# Editing a minibinder against a DUF4280 protein

The target is a DUF4280 domain-containing protein from Flavobacteriaceae.

Target sequence: MEDYIVVESATMQCKYGSVESSFLNSEDHGFKIEDKNPILDSNVNICDFIFCCLHKKACEFETLEKKWLNTANSGTAEGKYITTKSVLLCKQGGVISIVNSGQDCIIEKAGTLKIVGLK

Starting minibinder: SKLKMEIFLFAINLLKRMPSMSKEEIKNEVKDFAKKKGVEIELEPLSKDSIMLKRFDENGNLIDYRRFTKKVIEFNKDKFRLFEEFVKKQ

Predicted starting complex, target first:
Amino acid sequence: MEDYIVVESATMQCKYGSVESSFLNSEDHGFKIEDKNPILDSNVNICDFIFCCLHKKACEFETLEKKWLNTANSGTAEGKYITTKSVLLCKQGGVISIVNSGQDCIIEKAGTLKIVGLK
Amino acid sequence: SKLKMEIFLFAINLLKRMPSMSKEEIKNEVKDFAKKKGVEIELEPLSKDSIMLKRFDENGNLIDYRRFTKKVIEFNKDKFRLFEEFVKKQ
């Protein structure tokens, strides 16, 4: 079983969140997987999860640490790639995990169709 | 805020109804909702079972985007029900 490198089109969820989240940005580090930027462990710039079922209120997501945990061993001078096994911790008690690495995308409608990702 | 949550609830409910709707009906419902709430949004079907919702500020800058899939909504249906109840009580 292999961990997939997470790319910019990935989706993630919080254990207690009502809606999946996405990365708000990505950076070009010179290496692309299927024309998409891999995500480094330092990229914690994600959308929130809307409603928190633990606290029964609007999501107040804030990272406990400014990095993803359980990364790949590979990366760039700027950081390690994250994988489908990486997690991000929320100060409010949530655990954020990767739902889709982004690598299995086909380009959709008017240039937004997902590109079929290779494993 | 309540408005942000209402937008995402609209998107989830629209995703559930999309198989029975034409492309034009979907466009019109999104436009009508956006006009009624005074927001700028764009909905992009990714597949038969998933959509991408984008939100923009007054200047046209992208401020939020979320992917919704039927599989994830079903897997998390109890959390979605709590979300709906919270929005209705606001």

All structures and binding outcomes here are predictions drawn from computer-built interfaces, and none has been measured.

Trial 1. R66I+F68Y brings a large predicted loss against the starting design. On the binder's third strand, Arg66 forms a salt bridge with target Asp48 and hydrogen bonds to the backbone of target Glu20 and Asp48, while Phe68 rests against target Val19. The variant has no reliable modelled pose. Isoleucine cannot supply arginine's polar contacts, a plausible cause, although the tyrosine may contribute too.

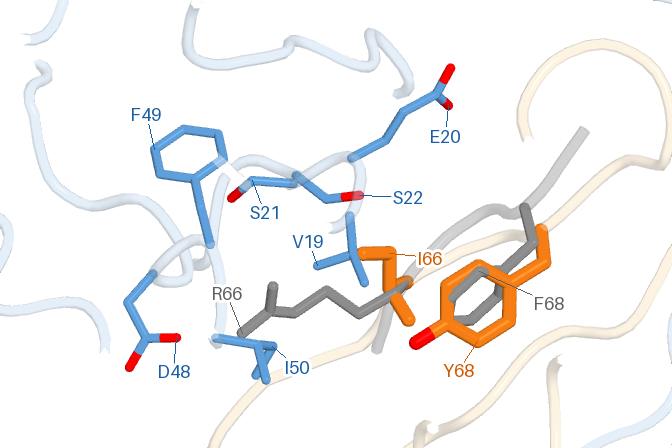
R66I+F68Y near target Val19, Glu20 and Asp48, with old side chains in gray, new ones in orange and target residues in blue. Only one of the repeated predictions is pictured each time, with dashes for its possible hydrogen bonds; the text follows the consensus of the predictions, so the two can differ.

Trial 2. K79G leaves the prediction about level, so the starting design remains the incumbent. Binder Lys79, in the third helix, hydrogen bonds to the backbone of target Lys15 and Gly17, whereas glycine only grazes target Phe51. The binder also shifts, losing contacts with target Ile50 and Glu20. The contacts do not explain why these losses are tolerated.

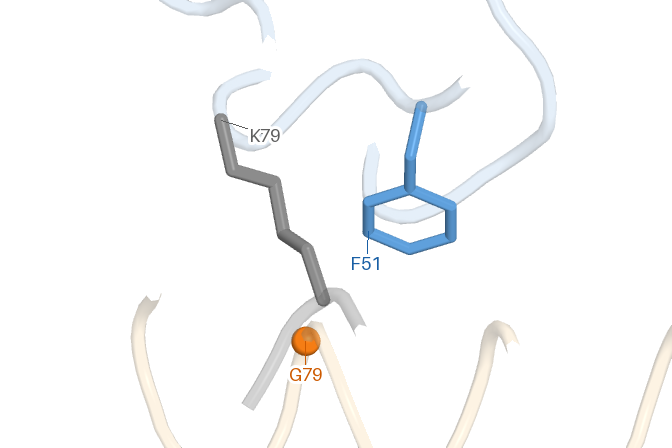
K79G beside target Phe51, with the old binder overlaid on the new pose.

Trial 3. R66F underperforms in silico. Phenylalanine offers bulk, but neither a charge to pair with target Asp48 nor side-chain donors for the target backbone, and the binder can no longer be placed with confidence. This lone edit suggests that arginine's polar tip matters here.

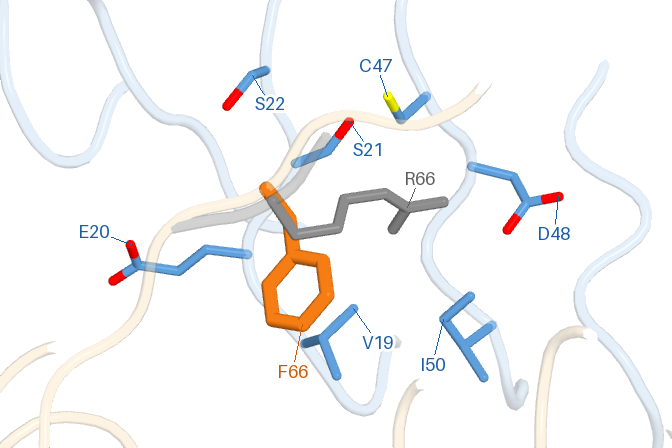
R66F among target Glu20, Cys47, Asp48 and Ile50.

Trial 4. I12V makes no clear difference to the calculation and is not kept. Binder Ile12, in the first helix, only brushes target Val19, and the shorter valine has no lasting contact. Binder Lys79 also loses its hydrogen bond to target Gly17, at no evident cost.

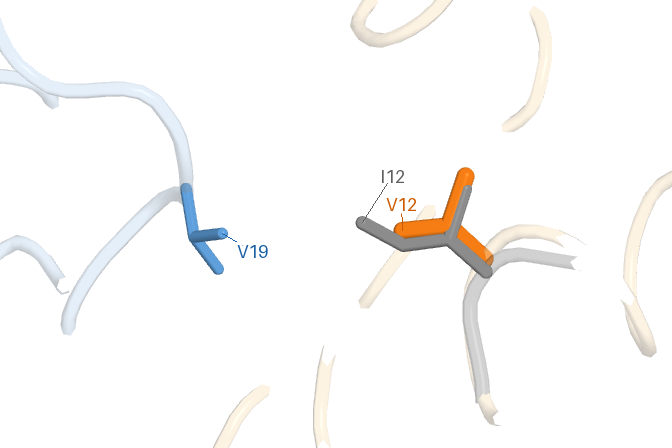
I12V next to target Val19.

Trial 5. F83M comes out ahead in the prediction and becomes the incumbent. In the binder's third helix, Phe83 lies against target Ser18, Ile50 and Phe51, of which methionine retains Ser18 and Phe51. Binder Lys79 now reaches target Ser18, while binder Arg66 and Arg67 lose their packing against target Cys47 and Thr11, respectively. A flexible hydrophobic chain may fit this patch more comfortably than a rigid ring.

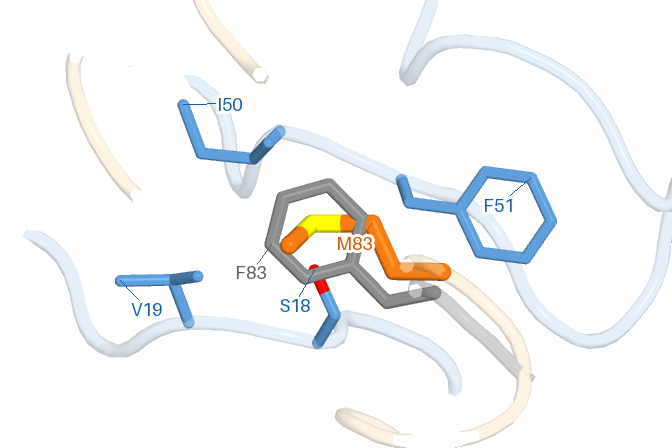
F83M with target Ser18, Ile50 and Phe51.

Trial 6. R66L is strongly disfavored by the calculation. In the incumbent, Arg66 lies along target Val19 and Ile50 while bonding to Glu20 and Asp48; with leucine, no dependable pose emerges. Like isoleucine and phenylalanine, leucine can offer only nonpolar packing, which appears insufficient at this position.

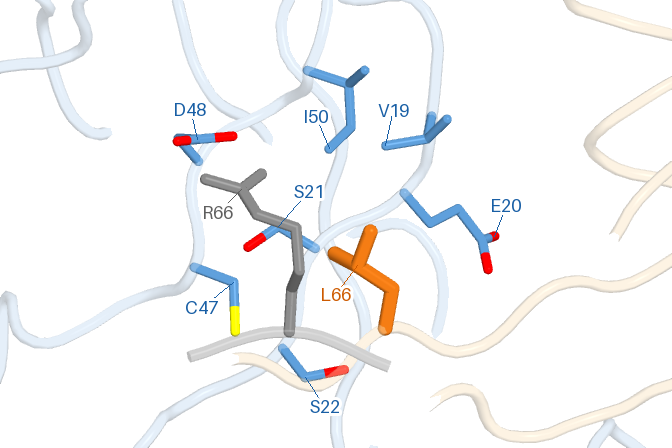
R66L among target Val19, Glu20, Asp48 and Ile50.

Trial 7. I63L roughly ties with the incumbent in silico and is set aside. The pose moves, but either side chain on the binder's third strand just skims target Leu24. So marginal a contact probably has little preference between two isomers.

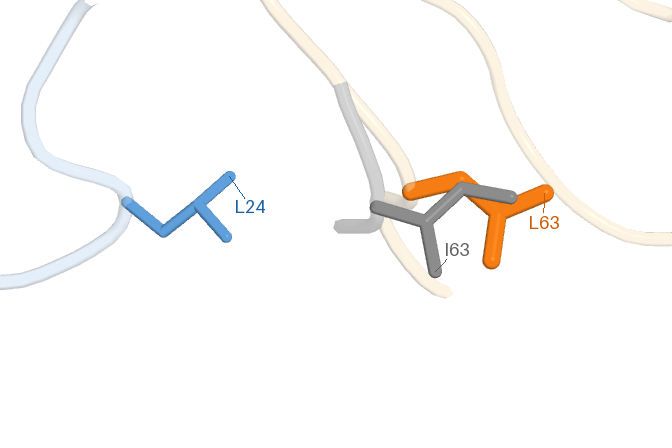
I63L beside target Leu24.

Trial 8. N76D+L82A is a predicted loss. Both edits lie in the binder's third helix. Asn76 lightly touches target Gln13 and Ser18, whereas aspartate finds no steady partner, and shrinking Leu82 to alanine trades target Cys53 for Phe51. The added negative charge or the smaller hydrophobic surface could be responsible, and the trial cannot separate them.

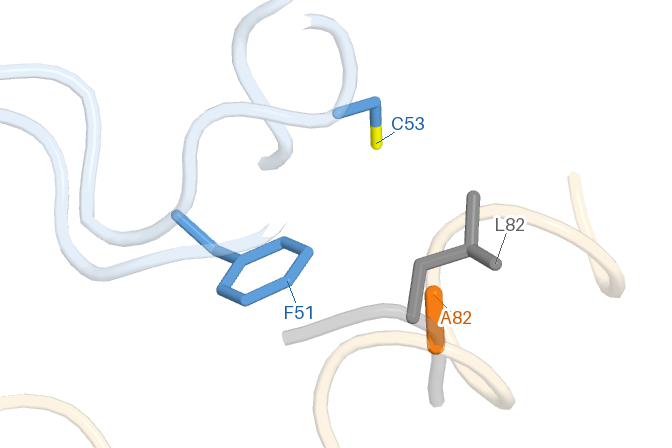
L82A with target Phe51 and Cys53.

Trial 9. L62D+K79T comes out far behind in the prediction. In the incumbent, loop residue Leu62 leans on target Leu24, and Lys79 bonds to the backbone of target Lys15 while lying against Ser18 and Cys53. The variant yields no trustworthy pose. A charge beside a leucine and a short, branched residue in a helix are both plausible liabilities, but glycine was tolerated at binder position 79, so losing lysine is unlikely to be the whole explanation.

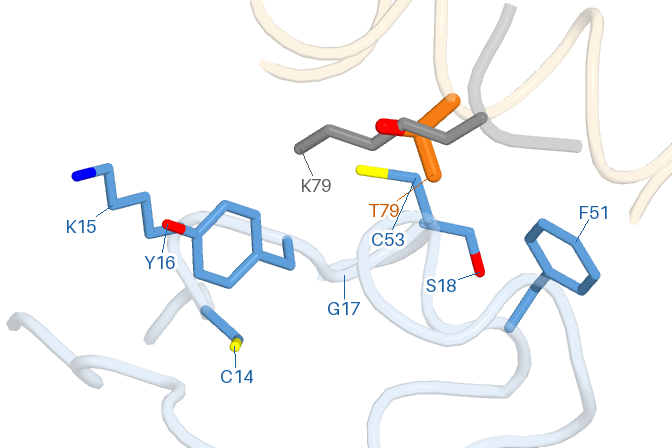
K79T near target Lys15, Ser18 and Cys53.

Trial 10. R67H+K79Q underperforms the incumbent in silico. Position 67, on the binder's third strand, swaps a faint contact with target Ser22 for one with Glu20. Binder Gln79 still meets target Ser18 and Cys53 but lacks the hydrogen bond to Lys15. That bond may matter in this pose, though the neutral glycine result and the accompanying histidine leave the cause open.

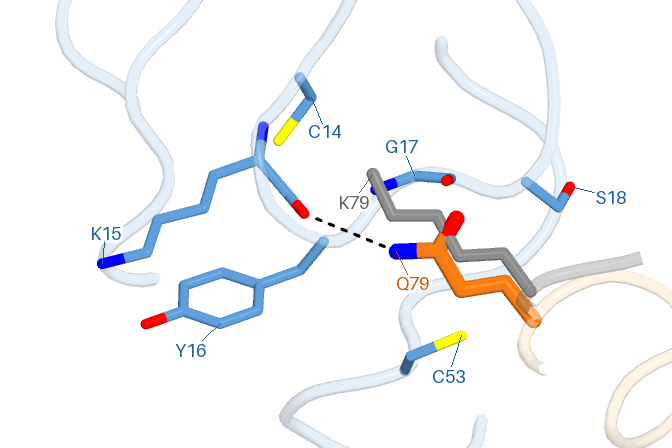
K79Q alongside target Lys15, Ser18 and Cys53.

Trial 11. The calculation disfavors S1L+K4L. At the binder's N-terminus, Leu1 settles against target Ala58, which serine hardly reached. In the first helix, Leu4 preserves the contact with target Ile50 but gives up lysine's salt bridge to Asp48. The likeliest reading is that extra hydrophobic packing does not repay the lost charge pair, although neither edit is tested alone.

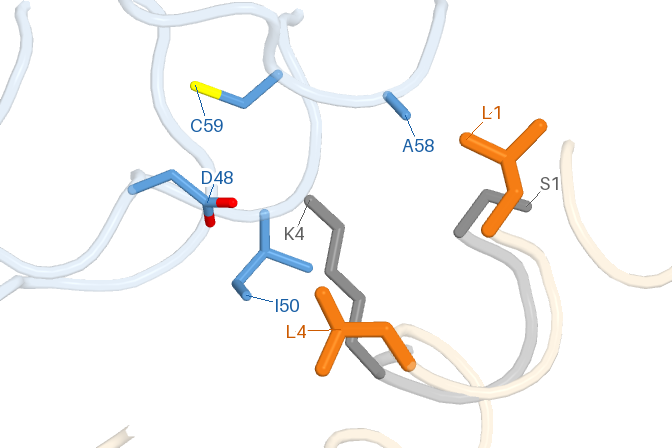
S1L+K4L near target Asp48, Ile50 and Ala58.

Trial 12. F75K delivers a predicted gain and joins F83M in the incumbent. Phe75, in the binder's third helix, has no consistent target contact, while lysine donates a hydrogen bond to target Gln13. Binder Leu82 also picks up target Phe51. A long side chain with a charged tip seems better suited to this polar spot than an unengaged ring.

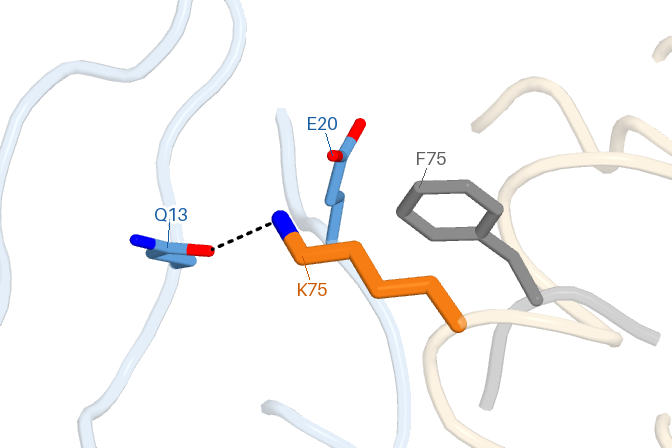
F75K with target Gln13 and Glu20.

Trial 13. With E42H, the prediction is essentially unchanged, and the incumbent stands. Neither glutamate nor histidine holds a steady target contact from this site on the binder's first strand, which probably explains why removing the charge matters so little.

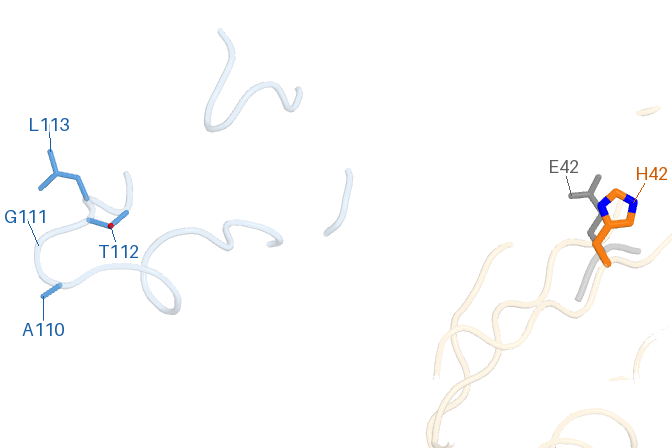
E42H and the target stretch from Ala110 to Leu113.

Trial 14. S47E is neutral in silico and is not carried forward. This position, also on the binder's first strand, lacks a regular target partner before and after the edit, so the new carboxylate apparently has little to attract or repel.

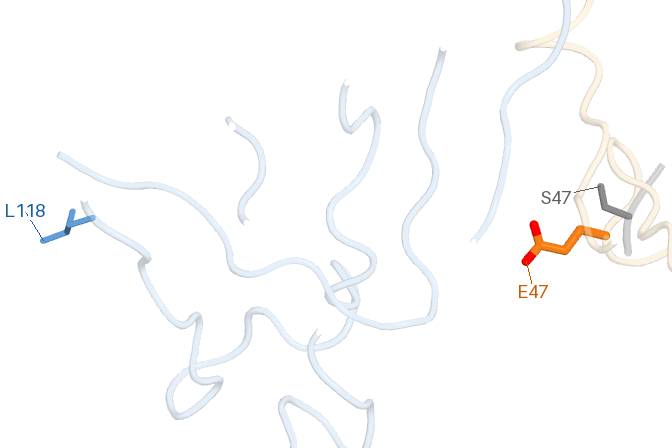
S47E shown with target Leu118.

Trial 15. Y65K+V72S outperforms the incumbent in silico and replaces it. Position 65, on the binder's third strand, keeps its hydrogen bond to target Ser22, a backbone contact that does not require tyrosine. In the third helix, Ser72 touches target Glu20 more lightly than valine did. Elsewhere, binder Asp64 meets target Cys47 but approaches the like-charged Asp48, binder Leu82 trades target Phe51 for Cys53, and contacts with target Val19 and Leu24 are lost. These mixed changes neither explain the gain nor single out either edit.

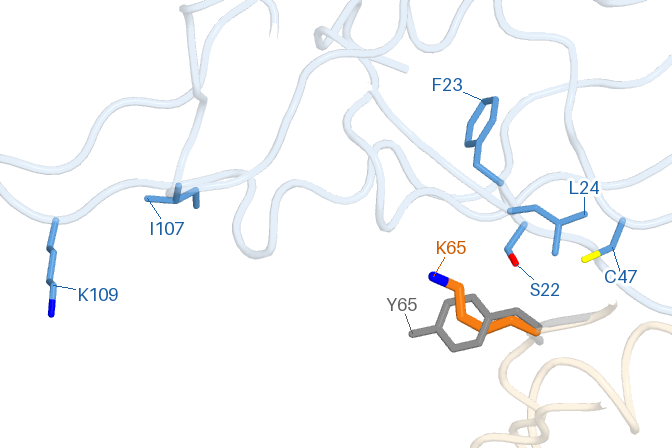
Y65K near target Ser22, Phe23 and Leu24.

Trial 16. F8T is favored by the calculation and enters the incumbent. Both side chains reach target Ile50 from the binder's first helix. With threonine, contacts appear elsewhere: binder Pro45 with target Leu113, binder Leu62 with target Leu24, and binder Ser72 with target Glu20. The smaller residue may let the binder settle against more of the target.

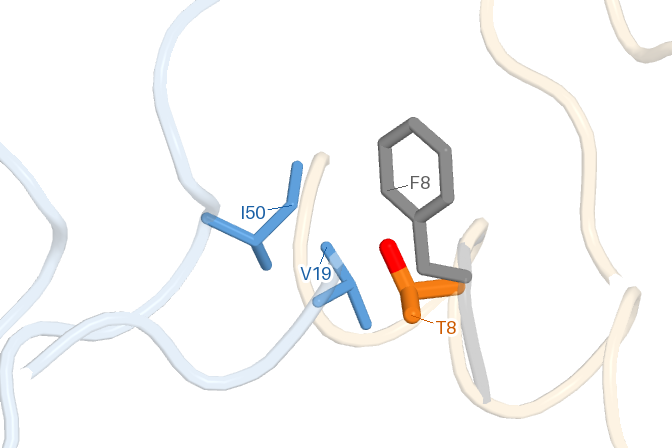
F8T beside target Val19 and Ile50, with the old binder overlaid on the new pose.

Trial 17. L82V finishes about even in the prediction and is not adopted. From the binder's third helix, leucine contacts target Cys53, and valine adds Phe51 and Lys56. Binder Ile41 gains a backbone hydrogen bond with target Gly117, but binder Lys79 and Phe86 lose target Ser18 and Lys56, respectively. The changes may simply cancel.

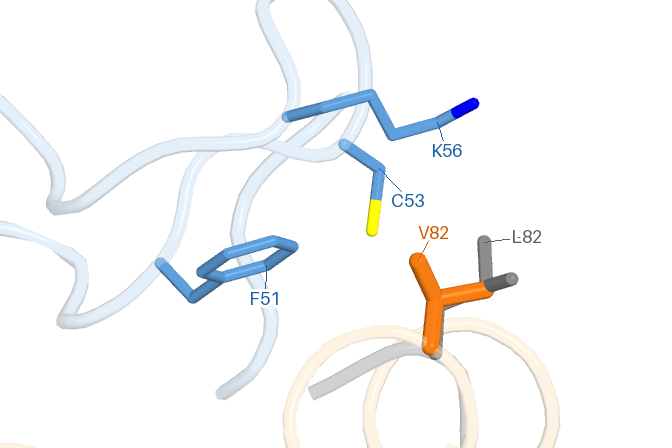
L82V with target Phe51, Cys53 and Lys56.

The best design overall is the incumbent from trial 16. It carries F8T+Y65K+V72S+F75K+F83M, comes out far ahead of the start in the prediction, and has a confidently modelled interface.

Final minibinder: SKLKMEITLFAINLLKRMPSMSKEEIKNEVKDFAKKKGVEIELEPLSKDSIMLKRFDENGNLIDKRRFTKKSIEKNKDKFRLMEEFVKKQ

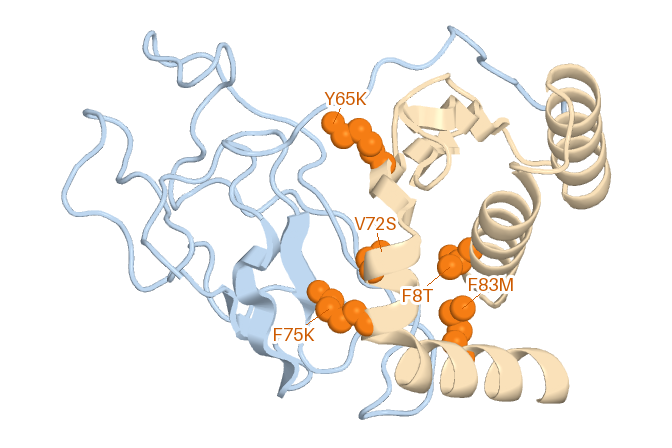
The final complex, with the target in pale blue, the binder in pale orange and side chains that differ from the start as orange spheres.

What the predictions favor most clearly against this target is arginine at binder position 66, pairing with target Asp48 and bonding to the backbone of Glu20 and Asp48. Binder Lys4 supplies a second salt bridge to that aspartate. Beside the arginine, binder position 65 holds target Ser22 through a backbone hydrogen bond with either tyrosine or lysine, while binder Leu62 and Phe68 cover target Leu24 and Val19.

On the hydrophobic patch around target Ile50 and Phe51, the calculation prefers a small threonine at binder position 8 and a flexible methionine at 83 over phenylalanine, with binder Met5 and Phe86 packing alongside. It also favors lysine at binder position 75, which in the final model bonds to target Gln13 and forms a salt bridge with Glu20. Binder position 82 accepts leucine or valine, and lysine is the cautious choice at 79, although glycine is tolerated in the starting design.

The predictions argue against hydrophobic replacements for binder Arg66. With less certainty, because the edits came in pairs, they also discourage removing the charge at binder position 4, placing aspartate at 62 or 76, using threonine or glutamine at 79, and trimming 82 to alanine.